Substitutions in an antibody Fv modelled against a GNAT family acetyltransferase

The target was a GNAT family N-acetyltransferase from Rhodobacterales, or possibly one domain of it.

Target sequence: MAEIVVTDPTSLDAGKIGAILSEHVDMTEWHPRVHSRAEEIHFASRMIALGWVRVARLDGAVIGFLACDRHDIVALYIHSGAQRQGVGKTLMLDAKQSKAHLTAWSYAQNIQAQNFYQSEGFTEDHRTDGCQNDLKLPDIKYTWNHNT

The site spanned a helical surface that included Phe43, Arg46 and Met47, strands bearing Asp69, Asp72, Val74, Trp105 and Asp139, and several loops, among them the stretch from Cys131 to Lys136. The binder was an antibody Fv. Its residues are labelled VH or VL, and numbering is sequential along each chain.

Starting design: VH: DVQLQESGPSLVKPSQTLSLTCSVTGDYLSLLYASWIRKFPGNRLEYMGYVRVFGRKLYNPSLKSRISITRDTSKNQYYLDLNSVTTEDTATYYCANLAEWYWGQGTLVTVSA VL: DIVLTQSPATLSVTPGNSVSLSCRASQSVENGLHWYQQKSHESPRLLIKAAKKLESGIPSRFSGSGSGTDFTLSINSVETEDFGMYFCQQYYNLPVTFGGGTKLEIK

A model of the two together, with the target as the first chain:
């Protein structure tokens, strides 16, 4: 009976959002840790304050989030225990409601993210060798247009 | 309140690298966008580039081969390096956080032989 | 690059009169257009964000209008402290670009 609900976060959600990001970094072998856990909570707090963040909730618990600055998806992360339950699609549908287009970046090593963006109607714009990101890993820019 | 302050040389010779520091106070590295902007004589503003939260950097294509923006979270600072400068790089340089609309005071850098 | 064209380049006004400053974008920036004031020897000061949203601490005589490609900054009853440079900025697309500015000066 539990339904996934997308809401605005409160400032008290910053810890939960930061924890989801930290868990992803800790569990992903190819993803080196660049920021401390405290820094990740601080980033969550700042993104909430700027109105970038929407959270997915199940039974009141935050199980995922999407942060979007203008039309650029800055972050999209799902709690490991909530994978494959349509949380990502639900957050993406919420983001699409008011946008003419969206952009996102994914590391080339992240095949799951690539498959997700393709399934959500994104198309590849171009790739880089990663010299312009903190991890120095090859990445891919994706775009989505509302009138596809 | 967050405050940004530029520091570095006021005079650089052609062909050298211009190196500036932006010091951030009033918050620990809260910069979702750490950027540099310059104002040329004649009041034209140019966005130079940024480092964003989660590591994405983007540089103005006109500067792409010459510019590097880096940060050091332990010092609460970020930096501009602009290689191979010419007299056309003479400008007032600002550090800025465009996500939260903070601007530094600006520092005039003159490129002259 | 998105070009922002501001007009007029210079606007002379007697204090107490109202003025409007124009910014036109070479392609739609939706509401991603911001207005700044810069006085001599000062850093830019944000006035209006997202075309119409008055920044906290900015007097209500300032207002913004427009969307897409045509934007206007209005100053109702100009005061002597309002003289200086005004410029528009977009960050709808990268690179971020600025208008050439309008100088507001005393008549």

All structures and binding effects were computed from models rather than measured. Each trial was made on the running best and compared with it, beginning with the starting design.

Under VH p.Glu100Arg, in CDR-H3, predicted binding to the target was far worse. The glutamate had formed a salt bridge with target Arg46 and rested against Leu50. The variant could not be placed reliably, so its contacts were unknown, but the charge reversal presumably turned attraction to Arg46 into repulsion. The glutamate was retained.

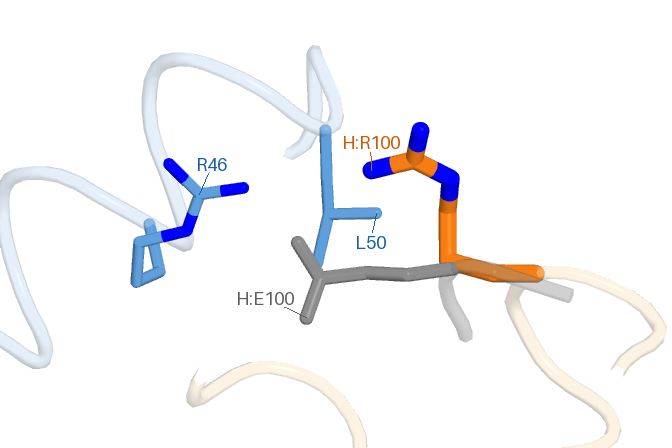
VH p.Glu100Arg beside target Arg46 and Leu50, with the old side chain in gray, the new one in orange and target residues in blue. Only one of the repeated predictions is pictured each time, with dashes for its possible hydrogen bonds; only those that persist from model to model count as bonds in the text.

VH p.Arg52His, in CDR-H2, made predicted binding weaker and was dropped. Histidine preserved the contact with target Val74 but lost the salt bridge to Asp72, probably because it is shorter than arginine and mostly uncharged. VH Val53 gained a backbone hydrogen bond to target His35, while VH Leu32 lost its packing against Arg46 and Met47, and VH Phe54 its packing against Val74.

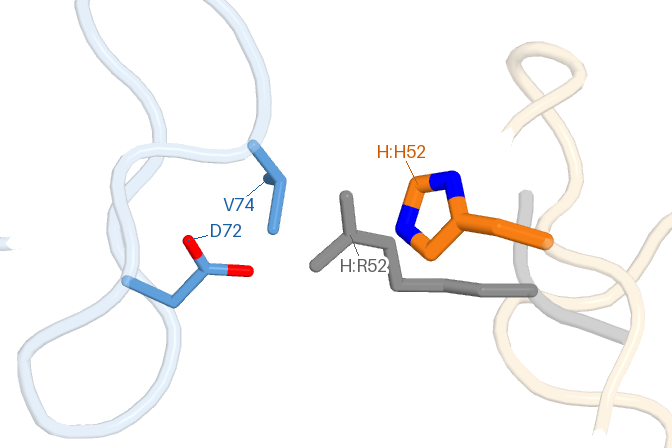
VH p.Arg52His with target Asp72 and Val74.

The VH p.Tyr59Asn variant, also in CDR-H2, was predicted to bind about equally well. Both side chains only grazed target Gln132, which suggested that the aromatic ring contributed little. VH Tyr33 stopped packing against target Asp69, at no evident cost. The running best was unchanged.

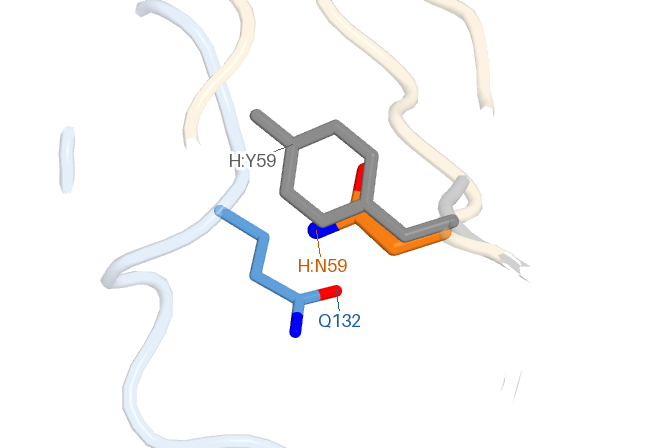
VH p.Tyr59Asn near target Gln132.

Under VH p.Gly55Asn, in CDR-H2, modelled binding was essentially unaffected. The glycine had formed a main-chain hydrogen bond with the backbone of target Asp134. Asparagine kept that bond, which needs no particular side chain, and added packing against Asp134 without a clear benefit. It was not carried forward.

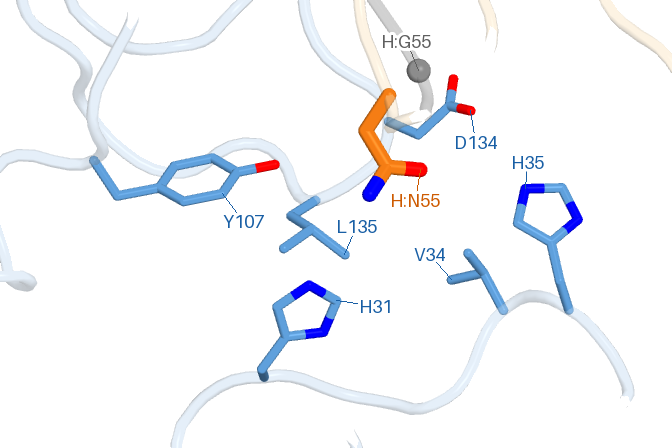
VH p.Gly55Asn among target His31, Val34, His35, Tyr107, Asp134 and Leu135.

VH p.Arg56Ile, the next position in CDR-H2, made predicted binding much weaker. Arginine had lain against target Trp105 and formed a salt bridge with Asp139, a pair well suited to a long side chain with a positive tip. No dependable model of the variant complex emerged, although the loss of charge and reach was a plausible cause. Arginine stayed.

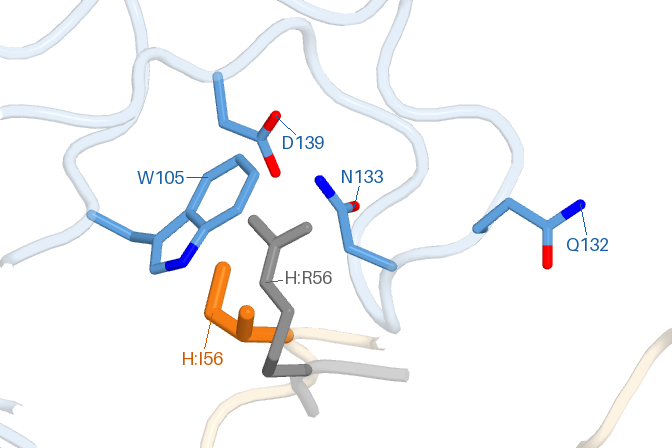
VH p.Arg56Ile with target Trp105, Gln132, Asn133 and Asp139.

The VH p.Phe54Ile variant, again in CDR-H2, was predicted to bind far worse and was discarded. Phenylalanine had nestled among target Leu21, Met47, Val74 and Ala75. The variant's position on the target was uncertain. Because isoleucine is also hydrophobic, the result suggested that this pocket needed the size or flat shape of the ring as well.

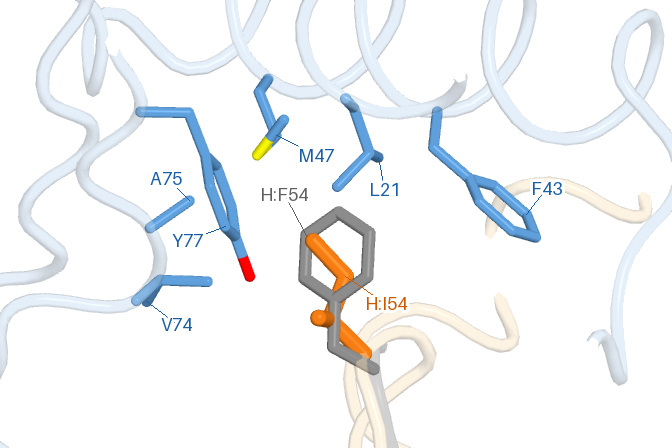
VH p.Phe54Ile among target Leu21, Phe43, Met47, Val74, Ala75 and Tyr77.

Under VH p.Gly55Leu, predicted binding was about the same. Leucine preserved the backbone hydrogen bond to target Asp134 and added packing against Val34, Asp134 and Leu135. This CDR-H2 position had thus accepted both a polar and a nonpolar side chain without a gain, consistent with a role played mainly by its backbone. Glycine was retained.

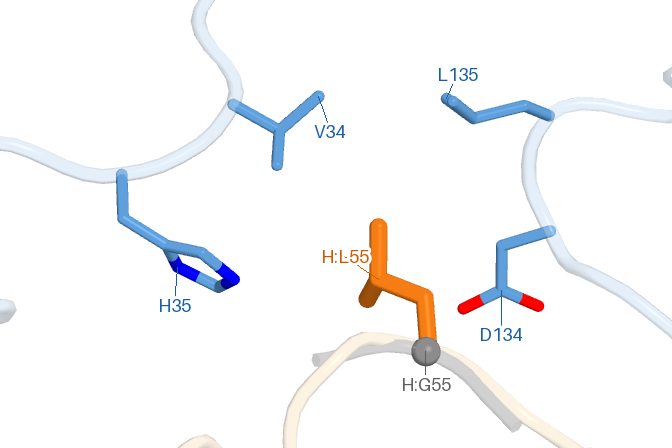
VH p.Gly55Leu with target Val34, His35, Asp134 and Leu135.

VH p.Ser30Ile, in CDR-H1, made predicted binding stronger. Serine had touched target His42, whereas isoleucine packed against Phe43 and made a hydrogen bond to Arg46 through its backbone. A larger nonpolar side chain may have seated the loop better on this helix. The gain came despite the loss of a contact between VH Leu32 and target Met47 and of a hydrogen bond between VH Thr73 and target Glu39. This variant became the running best.

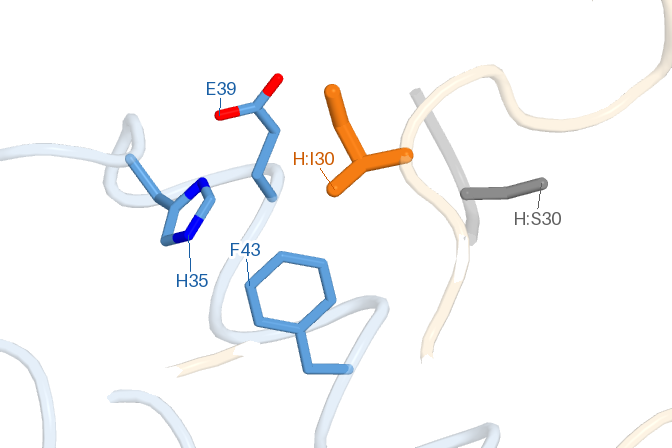
VH p.Ser30Ile with target His35, Glu39 and Phe43, the old binder being superimposed on the new pose.

The VH p.Leu58Phe variant, in CDR-H2, was predicted to bind better and became the running best in turn. Leucine had made no consistent contact with the target, and phenylalanine only brushed Gln132, so direct contacts did not explain the gain. One possible contribution was indirect, as VH Lys57 no longer lay close to the similarly charged target Lys136. VL Tyr92 meanwhile lost its packing against target His71.

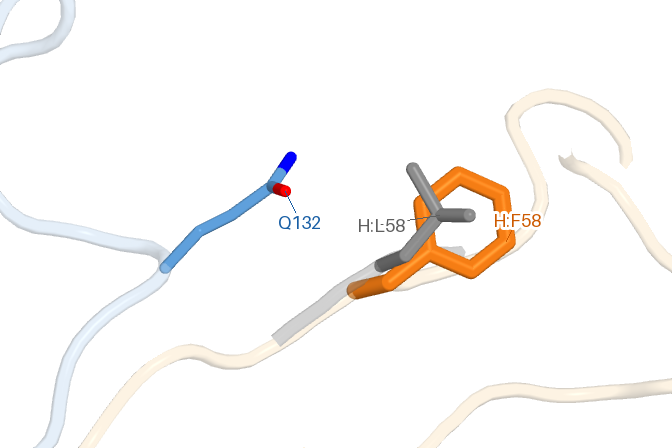
VH p.Leu58Phe near target Gln132.

Under VL p.Gly32Ile, in CDR-L1, computed binding was largely unaffected. Isoleucine packed against target Arg70, which glycine had scarcely reached, and VL Tyr92 regained its contact with target His71. Extra nonpolar contact beside this charged loop residue apparently offered little, and the substitution was not kept.

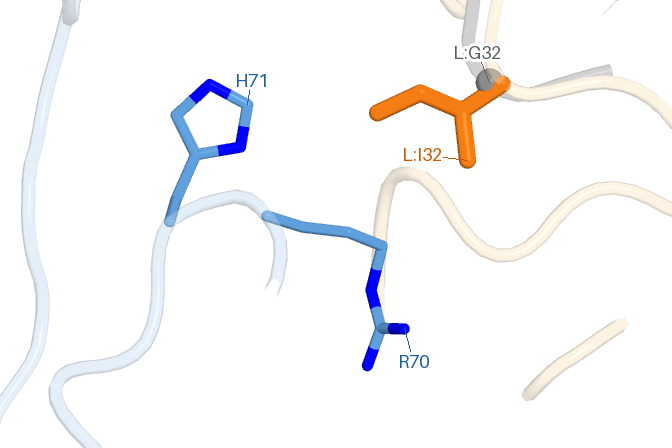
VL p.Gly32Ile with target Arg70 and His71.

VH p.Arg56Leu, in CDR-H2, made predicted binding weaker. In the running best, arginine packed against target Trp105 and Gln132, hydrogen-bonded to the Gln132 backbone and formed the salt bridge with Asp139. Leucine kept only the Trp105 contact. Elsewhere, VH Lys57 again approached target Lys136, and VL Tyr91 gained a hydrogen bond to target Asp69. Together with the isoleucine trial, this suggested that nonpolar packing could not replace the polar interactions of arginine, which was retained.

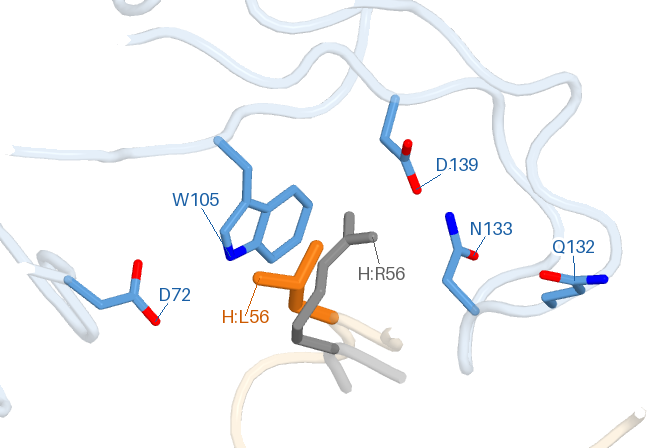
VH p.Arg56Leu with target Asp72, Trp105, Gln132, Asn133 and Asp139.

The VH p.Lys57Ile variant, in CDR-H2, was predicted to bind better and was adopted as the running best. Like lysine, isoleucine formed a backbone hydrogen bond with target Gln132 and packed against Gln132 and Asn133, so its own contacts did not account for the gain. Its branched side chain may have favored an extended backbone. Removing a positive charge may also have helped, although the close approach to target Lys136 was already absent. Elsewhere, VH Ile30 shifted from target Phe43 to Glu39, VH Leu32 recovered its contact with Met47, and VH Thr73 met Val34.

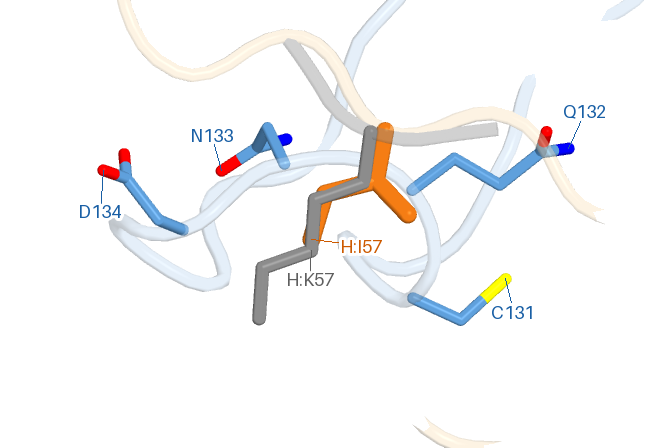
VH p.Lys57Ile along target Cys131, Gln132, Asn133 and Asp134.

Under VL p.Tyr91Phe, in CDR-L3, predicted binding was about the same. Tyrosine had packed against target Arg70 and made both backbone and side-chain hydrogen bonds to it. Phenylalanine, which lacks the hydroxyl, kept only the packing, suggesting that those bonds added little net stability. The running best kept its tyrosine.

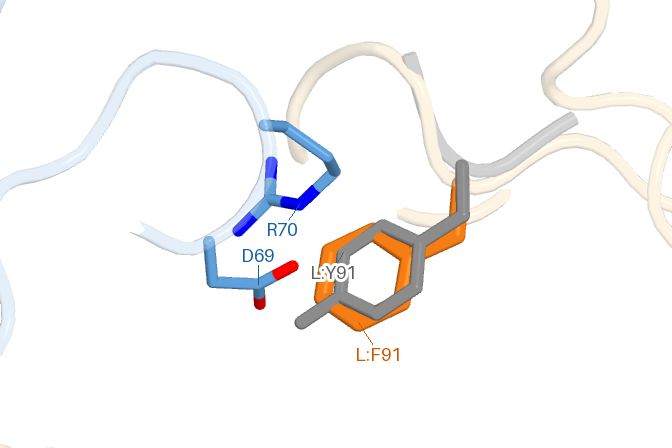
VL p.Tyr91Phe with target Asp69 and Arg70.

VH p.Leu31Phe, in CDR-H1, made predicted binding weaker and was not carried forward. Leucine had made only glancing contact with target Arg46, and phenylalanine did the same with Phe43. The larger ring may instead have displaced its neighbors. VH Ile30 lost its backbone hydrogen bond to target Arg46, VH Thr73 left Val34, and VH Ala99 left Trp52. New packing of VH Ile30 against target Phe43 and of VH Leu32 against Leu50 apparently did not compensate.

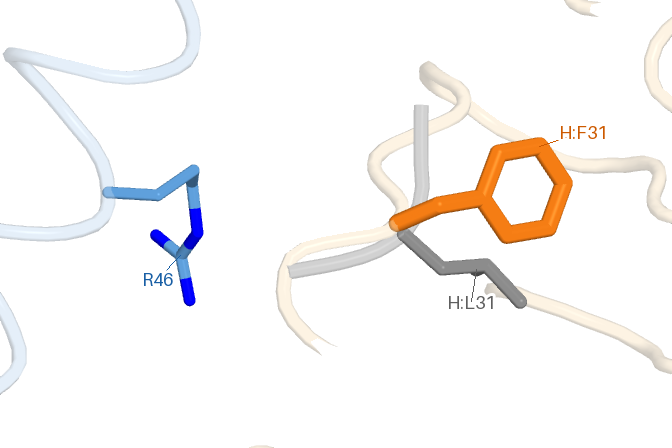
VH p.Leu31Phe near target Arg46.

The best design overall carried VH p.Ser30Ile/p.Lys57Ile/p.Leu58Phe, with VL unchanged. It was predicted to bind far better than the starting design, and its interface was modelled with confidence.

Final design: VH: DVQLQESGPSLVKPSQTLSLTCSVTGDYLILLYASWIRKFPGNRLEYMGYVRVFGRIFYNPSLKSRISITRDTSKNQYYLDLNSVTTEDTATYYCANLAEWYWGQGTLVTVSA VL: DIVLTQSPATLSVTPGNSVSLSCRASQSVENGLHWYQQKSHESPRLLIKAAKKLESGIPSRFSGSGSGTDFTLSINSVETEDFGMYFCQQYYNLPVTFGGGTKLEIK

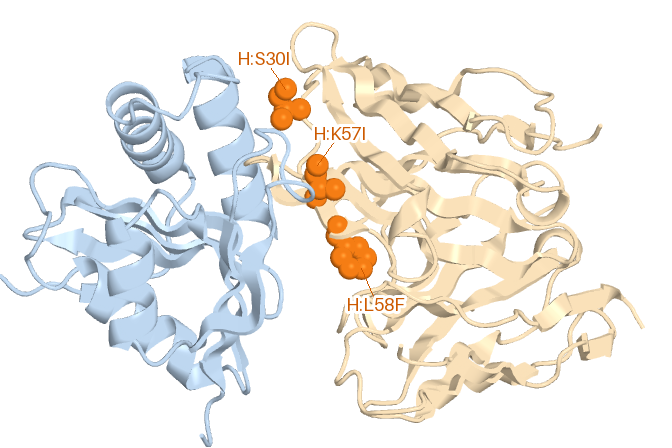
The final complex, with the target in pale blue, the binder in pale orange and side chains that differ from the start as orange spheres.

The predictions favored an interface carried mainly by VH, with an aromatic ring at VH 54 in the pocket of target Leu21, Phe43, Met47, Val74 and Ala75. They also favored three matched charges: VH Arg52 with target Asp72, VH Arg56 with Asp139, and VH Glu100 with Arg46. Isoleucine was preferred at VH 30, against the target helix, and at VH 57, along the Gln132 loop, as was phenylalanine at VH 58. VH Leu32, Tyr33 and Arg71 also contacted the target but were not varied. The substitutions tried at VH 55 and 59 and at VL 32 and 91 made little predicted difference, even when they added contacts. The changes to avoid, on these predictions, were removing or reversing the matched charges, exchanging the ring at VH 54 for a smaller branched side chain, and enlarging VH Leu31 to phenylalanine.